The site on this polyketide cyclase posed a problem of hydrophobic fit. It consisted largely of aliphatic side chains, prolines and glycines, spread over a helix and the neighboring strands and loops, with little charge for a binder to pair with.

Target sequence: MGTVRRFGFIECDADTVWAFVGAPERLHEWFPITSCRVEGNKRWIVLAAGITFEEDIVTLDHDLRRFQYKIVNNPLITFHLGTVDVIPDGPNRCLLMYSTDMEPEVLALPIGGAAGVGIAKVKEMFDRK

The starting design was a 63-residue minibinder that met the site with two helices: NEEEEDEELLEKLERRFRYFFERAENDPDFTPEEYLRHFDFFLDAWFRLGLRIRRRRRRRRRQ

Structure prediction before any mutation:
Amino acid sequence: MGTVRRFGFIECDADTVWAFVGAPERLHEWFPITSCRVEGNKRWIVLAAGITFEEDIVTLDHDLRRFQYKIVNNPLITFHLGTVDVIPDGPNRCLLMYSTDMEPEVLALPIGGAAGVGIAKVKEMFDRK
Amino acid sequence: NEEEEDEELLEKLERRFRYFFERAENDPDFTPEEYLRHFDFFLDAWFRLGLRIRRRRRRRRRQ
């Protein structure tokens, strides 16, 4: 089991940040993918190189500000759980956390790095100037 | 044969994943752009191999 976590403080209130990162269909606006589409509890992701892969939305809890998803229907990915949390830190700041638990273990690190890029993008978009 | 080719490709992908992404943790000169190219390329290759294996398994179950 591989596990990685990235996080960053966003100089913006938790509800505003959560309205963005807690919308599964908006992933391509901050994570480095070409596009995504949501239908019910399914999300399809397209990478720049062209592959499409499927995810199940496991948790979308607006009270906790937690979104969890998992990659499905690929025999070379035997376990995966992605977790996005937005945690308030006072009225004008929040902590954005993005973690991945994965088998095969070798995939966790590259996905963690991509999550770091995504967090930096959210910070760029939402931090007060 | 297909299974041997798939296993060889998987071993190559795994070795190259470990090389590039462990290096990215330790090399401050490894840029985000370079990182994302490797991320995209290797994840795409991994998923395609998985889909190929899935298609082969589905054909065998129908025979």

All structures and binding changes described here were computed, and none was measured at the bench. Each variant was made from the best design so far, called the reference, and compared with it.

## Variant 1: G50R

In a word, the prediction for G50R was better. Gly50, on the binder's second helix, had only grazed the target loop at Asn74, Pro75 and Leu76, whereas arginine packed against Leu76, presumably using its aliphatic stem. The whole pose also shifted: binder Phe17 left target Val106 and Leu107 for Leu109, and binder Phe21 reached target Val4. The gain may therefore have come partly from reseating the binder. This variant became the reference.

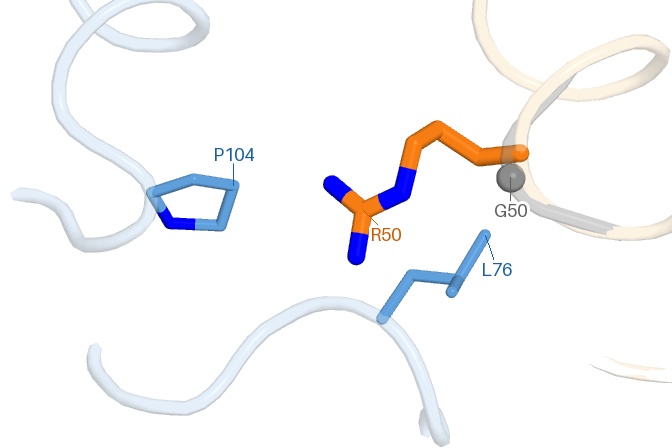
G50R beside target Leu76 and Pro104, with the old binder laid onto the new pose, the old residue in gray, the new side chain in orange and target residues in blue. Throughout, dashed lines are the polar contacts of just the one model drawn; only those that persist from model to model count as bonds in the text.

## Variant 2: F17I and L51A

The F17I, L51A variant showed better predicted binding. On the first helix, Phe17 had rested on target Leu109 and Pro110; the smaller, branched isoleucine sat against Val106 and Pro110, and binder Phe21 also reached Pro110. On the second helix, alanine gave up most of Leu51's contact with target Leu76. A closer fit along the target helix was a plausible cause, although this comparison could not separate the edits. Both were carried forward.

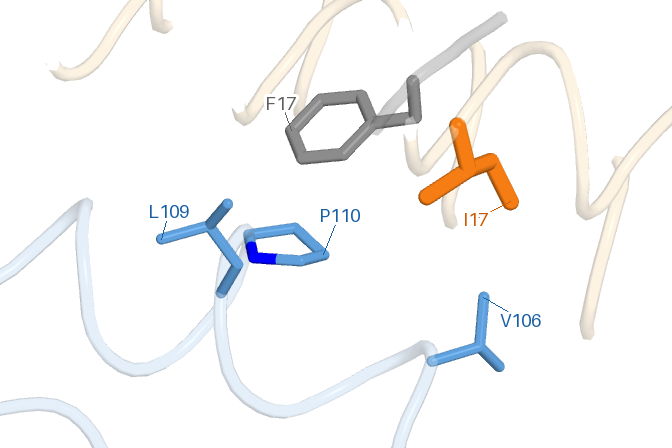
F17I with target Val106, Leu109 and Pro110.

## Variant 3: I17F and E22W

With I17F and E22W, the binder was predicted to hold the target far worse. The restored phenylalanine kept target Pro110 but lost Val106, and Trp22, further along the first helix, found no stable partner where glutamate had lain against target Leu109. Binder Phe39 and Leu43 also lost target Ile111, so the added bulk may have disturbed the seating of both helices. Neither edit was kept.

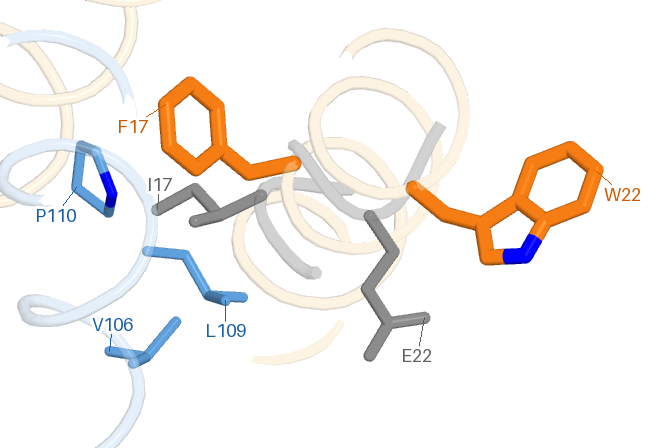
I17F and E22W with target Val106, Leu109 and Pro110.

## Variant 4: Y35V and L43M

The computed verdict on Y35V with L43M was better. Both lay on the second helix. Tyr35 had hydrogen-bonded to the target backbone at Leu109, Pro110 and Ala114; valine surrendered those bonds but stayed against Gly113 and Val117. Leu43 had touched target Pro110 and Ile111, while the longer, more flexible methionine kept Pro110 and reached Leu47 and Phe53 on the strands. Whichever edit mattered more, the tyrosine's hydrogen bonds appeared dispensable in this setting. The pair entered the reference.

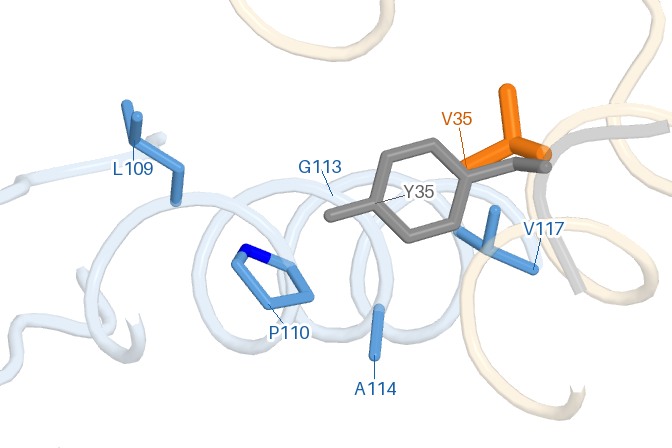
Y35V with target Leu109, Pro110, Gly113, Ala114 and Val117.

## Variant 5: I17R and D40K

The I17R, D40K variant showed much poorer predicted binding. Ile17 had packed against target Val106 and Pro110, and Asp40, on the second helix, had just brushed target Ala48. The variant could not be placed reliably, so its new contacts were unknown. Burying a charge against valine and proline is usually costly, which made Arg17 a suspect without clearing Lys40. The reference stood.

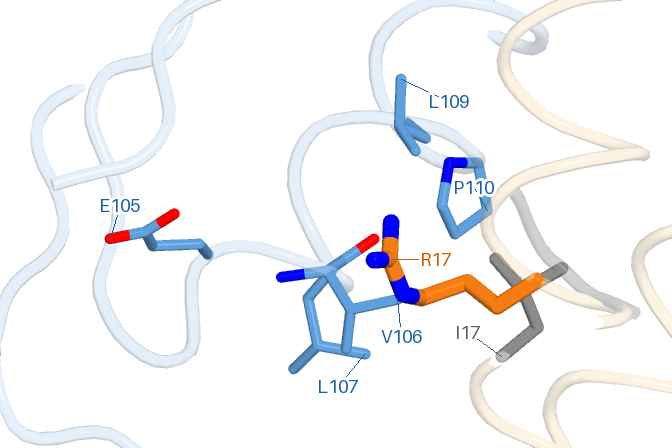
I17R, with the variant laid onto the earlier design's pose, near target Glu105, Val106, Leu107, Leu109 and Pro110.

## Variant 6: I17H and R50G

When I17H was paired with R50G, the design was expected to bind far worse. No dependable arrangement emerged here either, leaving only the old contacts to reason from. A polar ring replaced the isoleucine facing target Val106 and Pro110, and glycine removed the side chain that had covered target Leu76, perhaps also loosening the helix. Either could have hurt, and both were dropped.

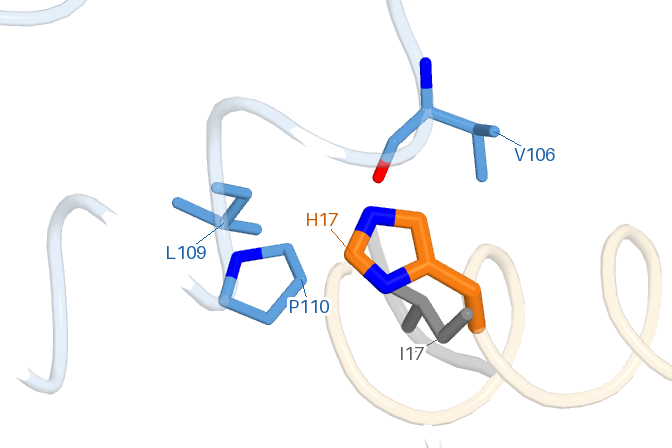
I17H with target Val106, Leu109 and Pro110.

## Variant 7: D44W and W46M

Summed up in a word, the prediction for D44W with W46M was worse. From the second helix, Trp46 had spanned target Leu76, Pro104, Val106 and Leu107; methionine retained only Leu107. Trp44, for all its size, merely touched target Ala49 as aspartate had. The likeliest reading was that a narrow side chain could not replace an indole bridging loop and helix, though neither edit was tested alone. The reference was unchanged.

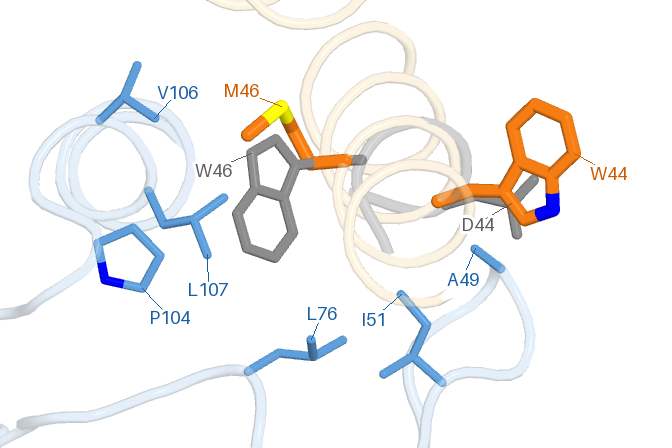
W46M and D44W with target Ala49, Ile51, Leu76, Pro104, Val106 and Leu107.

## Variant 8: R50L

The R50L variant showed poorer modelled binding. Leucine packed against target Leu76 just as arginine had, but binder Trp46 lost its own contact with that residue. Greater hydrophobicity was evidently not enough, and arginine's length and flexibility may have let it share Leu76 with the tryptophan more comfortably. Arg50 stayed.

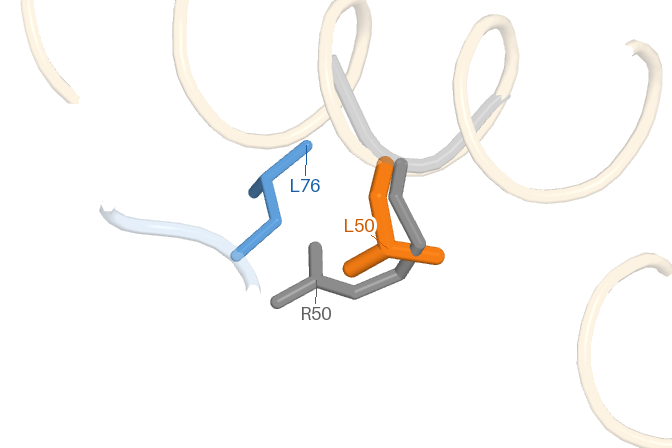
R50L with target Leu76.

## Variant 9: D40R and A51W

With D40R and A51W, the design was predicted to bind about as well as the reference. Position 40 exchanged a glancing contact with target Ala48 for one with target Pro32. Trp51 lay across target Pro75 and Leu76, where alanine had scarcely reached the loop, while binder Met43 lost target Phe53. These changes either offset one another or mattered little. A positive charge at position 40 seemed tolerable, adding to the suspicion on Arg17 in variant 5. Neither edit was adopted.

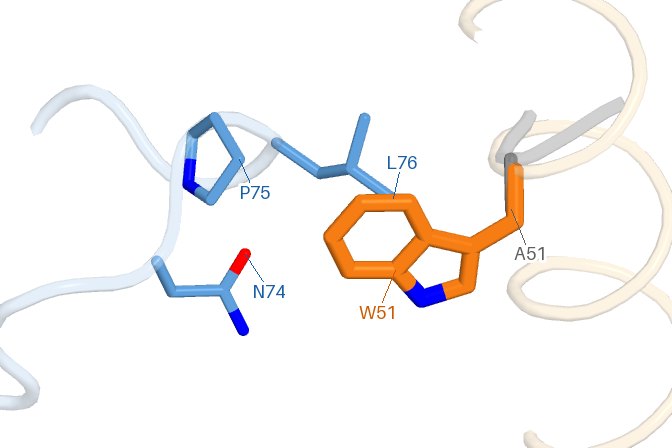
A51W with target Asn74, Pro75 and Leu76.

## Variant 10: F39L and R48M

The computed verdict on F39L with R48M was far worse. Phe39, on the second helix, had nestled among target Leu47, Pro110, Ile111 and Ala114, and leucine held only Pro110. Position 48 made no consistent target contact as arginine or methionine. This pointed to the loss of the aromatic ring, although an indirect effect of R48M could not be excluded. Both edits were discarded.

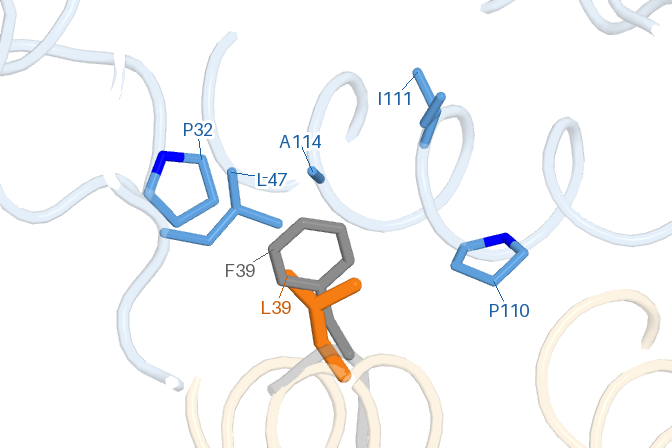
F39L with target Pro32, Leu47, Pro110, Ile111 and Ala114.

## Variant 11: F39Y

The F39Y variant showed essentially unchanged predicted binding. Tyrosine kept target Pro110 and Ala114 and traded Leu47 and Ile111 for Pro32. Beside the leucine result, this suggested that a broad aromatic face mattered more than its exact set of neighbors. The reference retained Phe39.

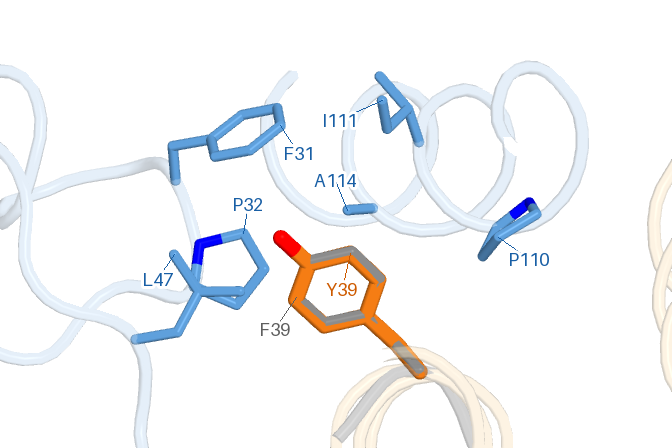
F39Y with target Phe31, Pro32, Leu47, Pro110, Ile111 and Ala114.

## Variant 12: E14R and F47W

Given E14R and F47W, the binder was expected to hold the target far worse. On the first helix, position 14 touched target Val106 with either charge. On the second, Phe47 had fitted among target Ile51, Phe53, Leu76, Ile77 and Leu107; tryptophan kept Ile51 and Phe53 and picked up Asn74 but lost the rest. The distant salt bridge from binder Glu25 to target Arg6 also disappeared. The indole may have been too large for this cluster, though the charge reversal could have contributed. Neither edit was kept.

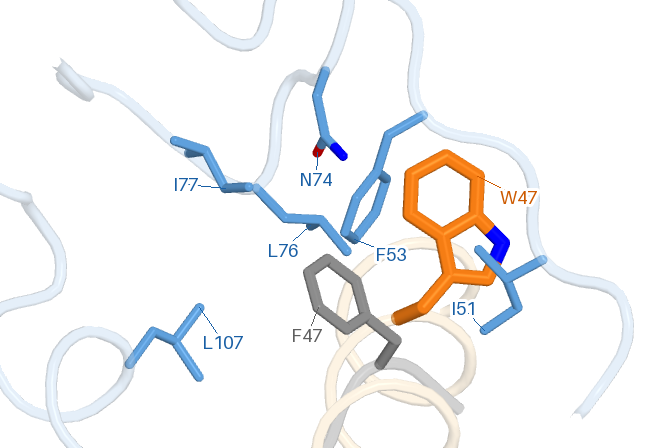
F47W with target Ile51, Phe53, Asn74, Leu76, Ile77 and Leu107.

## Variant 13: L36V and M43L

In a word, the prediction for L36V with M43L was neutral. Val36, on the second helix, preserved leucine's contacts with target Pro32 and Val117. Leu43 kept target Pro110 but lost methionine's reach to Leu47 and Phe53. That this cost so little hinted that Y35V had contributed to the gain in variant 4, unless Val36 was compensating here. The reference stood.

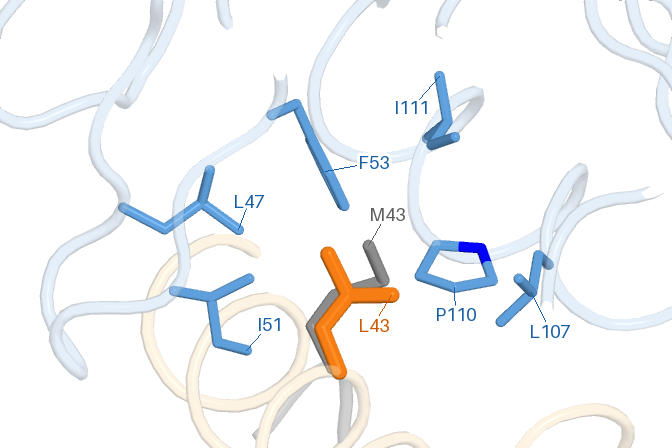
M43L with target Leu47, Ile51, Phe53, Leu107, Pro110 and Ile111.

## Variant 14: A51L

The A51L variant showed about the same computed binding. Leucine restored the packing against target Leu76 that alanine had largely given up, to no evident benefit. This indifference made F17I the likelier source of the improvement in variant 2, although the surrounding design had since changed. Ala51 remained.

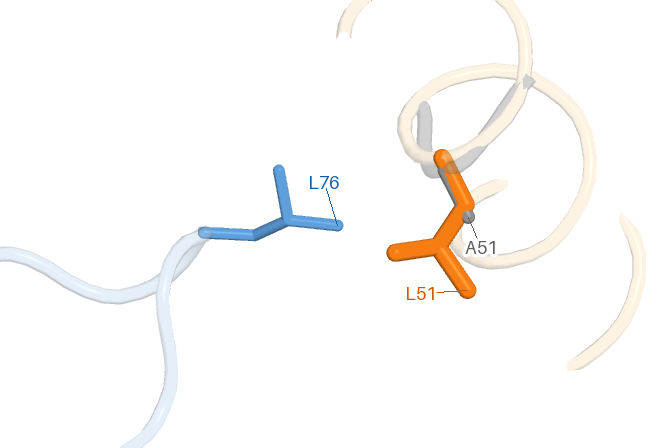
A51L with target Leu76.

## Variant 15: E25F and L36A

With E25F and L36A, the design was predicted to bind the target better. Glu25, on the first helix, had formed a salt bridge with target Arg6. Phenylalanine lost that pairing but still packed against Arg6, made a backbone hydrogen bond to it, and spread over Val4, Leu109, Gly112 and Gly113. Glycines leave a helix surface open, which probably suited a flat ring. Ala36 kept leucine's contacts with target Pro32 and Val117, while binder Phe39 gained target Phe31 and Pro32, and binder Asp40 hydrogen-bonded to the backbone of target Ala48. The smaller residue may have allowed a closer approach, so the credit could not be assigned. Both edits were carried forward.

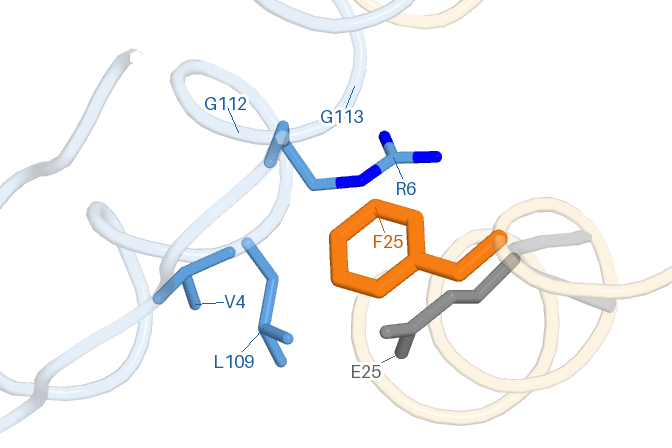
E25F with target Val4, Arg6, Leu109, Gly112 and Gly113.

## Variant 16: F21V

The computed verdict on F21V was worse. Phe21 had covered target Leu109, Pro110 and Gly113, and valine reached only Leu109. A turn further along the first helix, binder Phe25 lost target Leu109 and Gly113 as well as its hydrogen bond to Arg6, suggesting that one ring helped to position the other. Phe21 was retained.

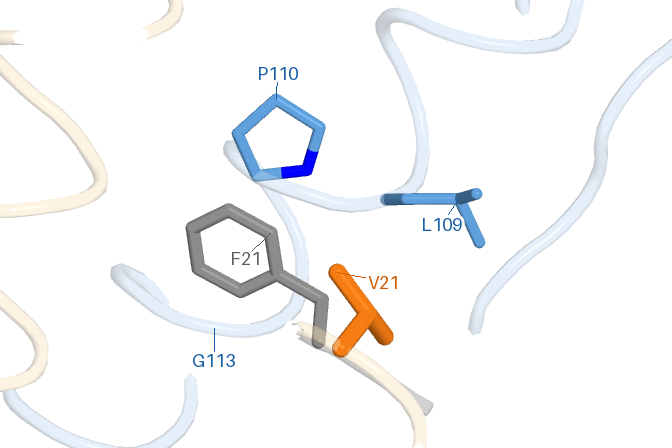
F21V with target Leu109, Pro110 and Gly113.

## The best design and what the target favored

Variant 15 was the best overall, combining F17I, E25F, Y35V, L36A, L43M, G50R and L51A. It was predicted to bind far better than the starting design, and its interface was modelled with confidence.

Final sequence: NEEEEDEELLEKLERRIRYFFERAFNDPDFTPEEVARHFDFFMDAWFRLRARIRRRRRRRRRQ

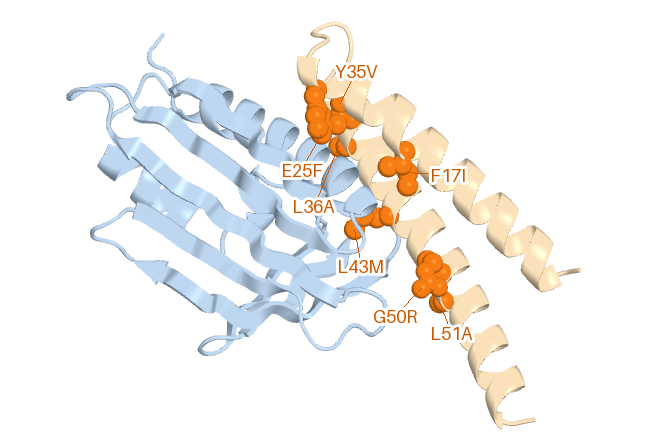
The final complex, with the target in pale blue, the binder in pale orange and side chains that differ from the start as orange spheres.

The predictions favored a hydrophobic face with closely matched side-chain sizes. On the binder's first helix, that meant a compact aliphatic residue at 17 against target Val106 and Pro110, and aromatic rings at 21 and 25 over the stretch from target Leu109 to Gly113. On the second, it meant phenylalanine or tyrosine at 39, tryptophan at 46 bridging target Leu76 and Leu107, phenylalanine at 47 against target Ile51 and Phe53, and arginine at 50 beside target Leu76. Small nonpolar residues sufficed at binder positions 35 and 36, methionine or leucine served at 43, and 51 was permissive.

The predictions disfavored valine at binder position 21 and leucine at 50. Less certainly, because the edits came in pairs, they also argued against polar or bulky residues at 17, giving up the rings at 39 or 46, enlarging the ring at 47, and returning to glycine at 50. Overall, they favored keeping the aromatic packing intact over preserving any particular hydrogen bond or salt bridge.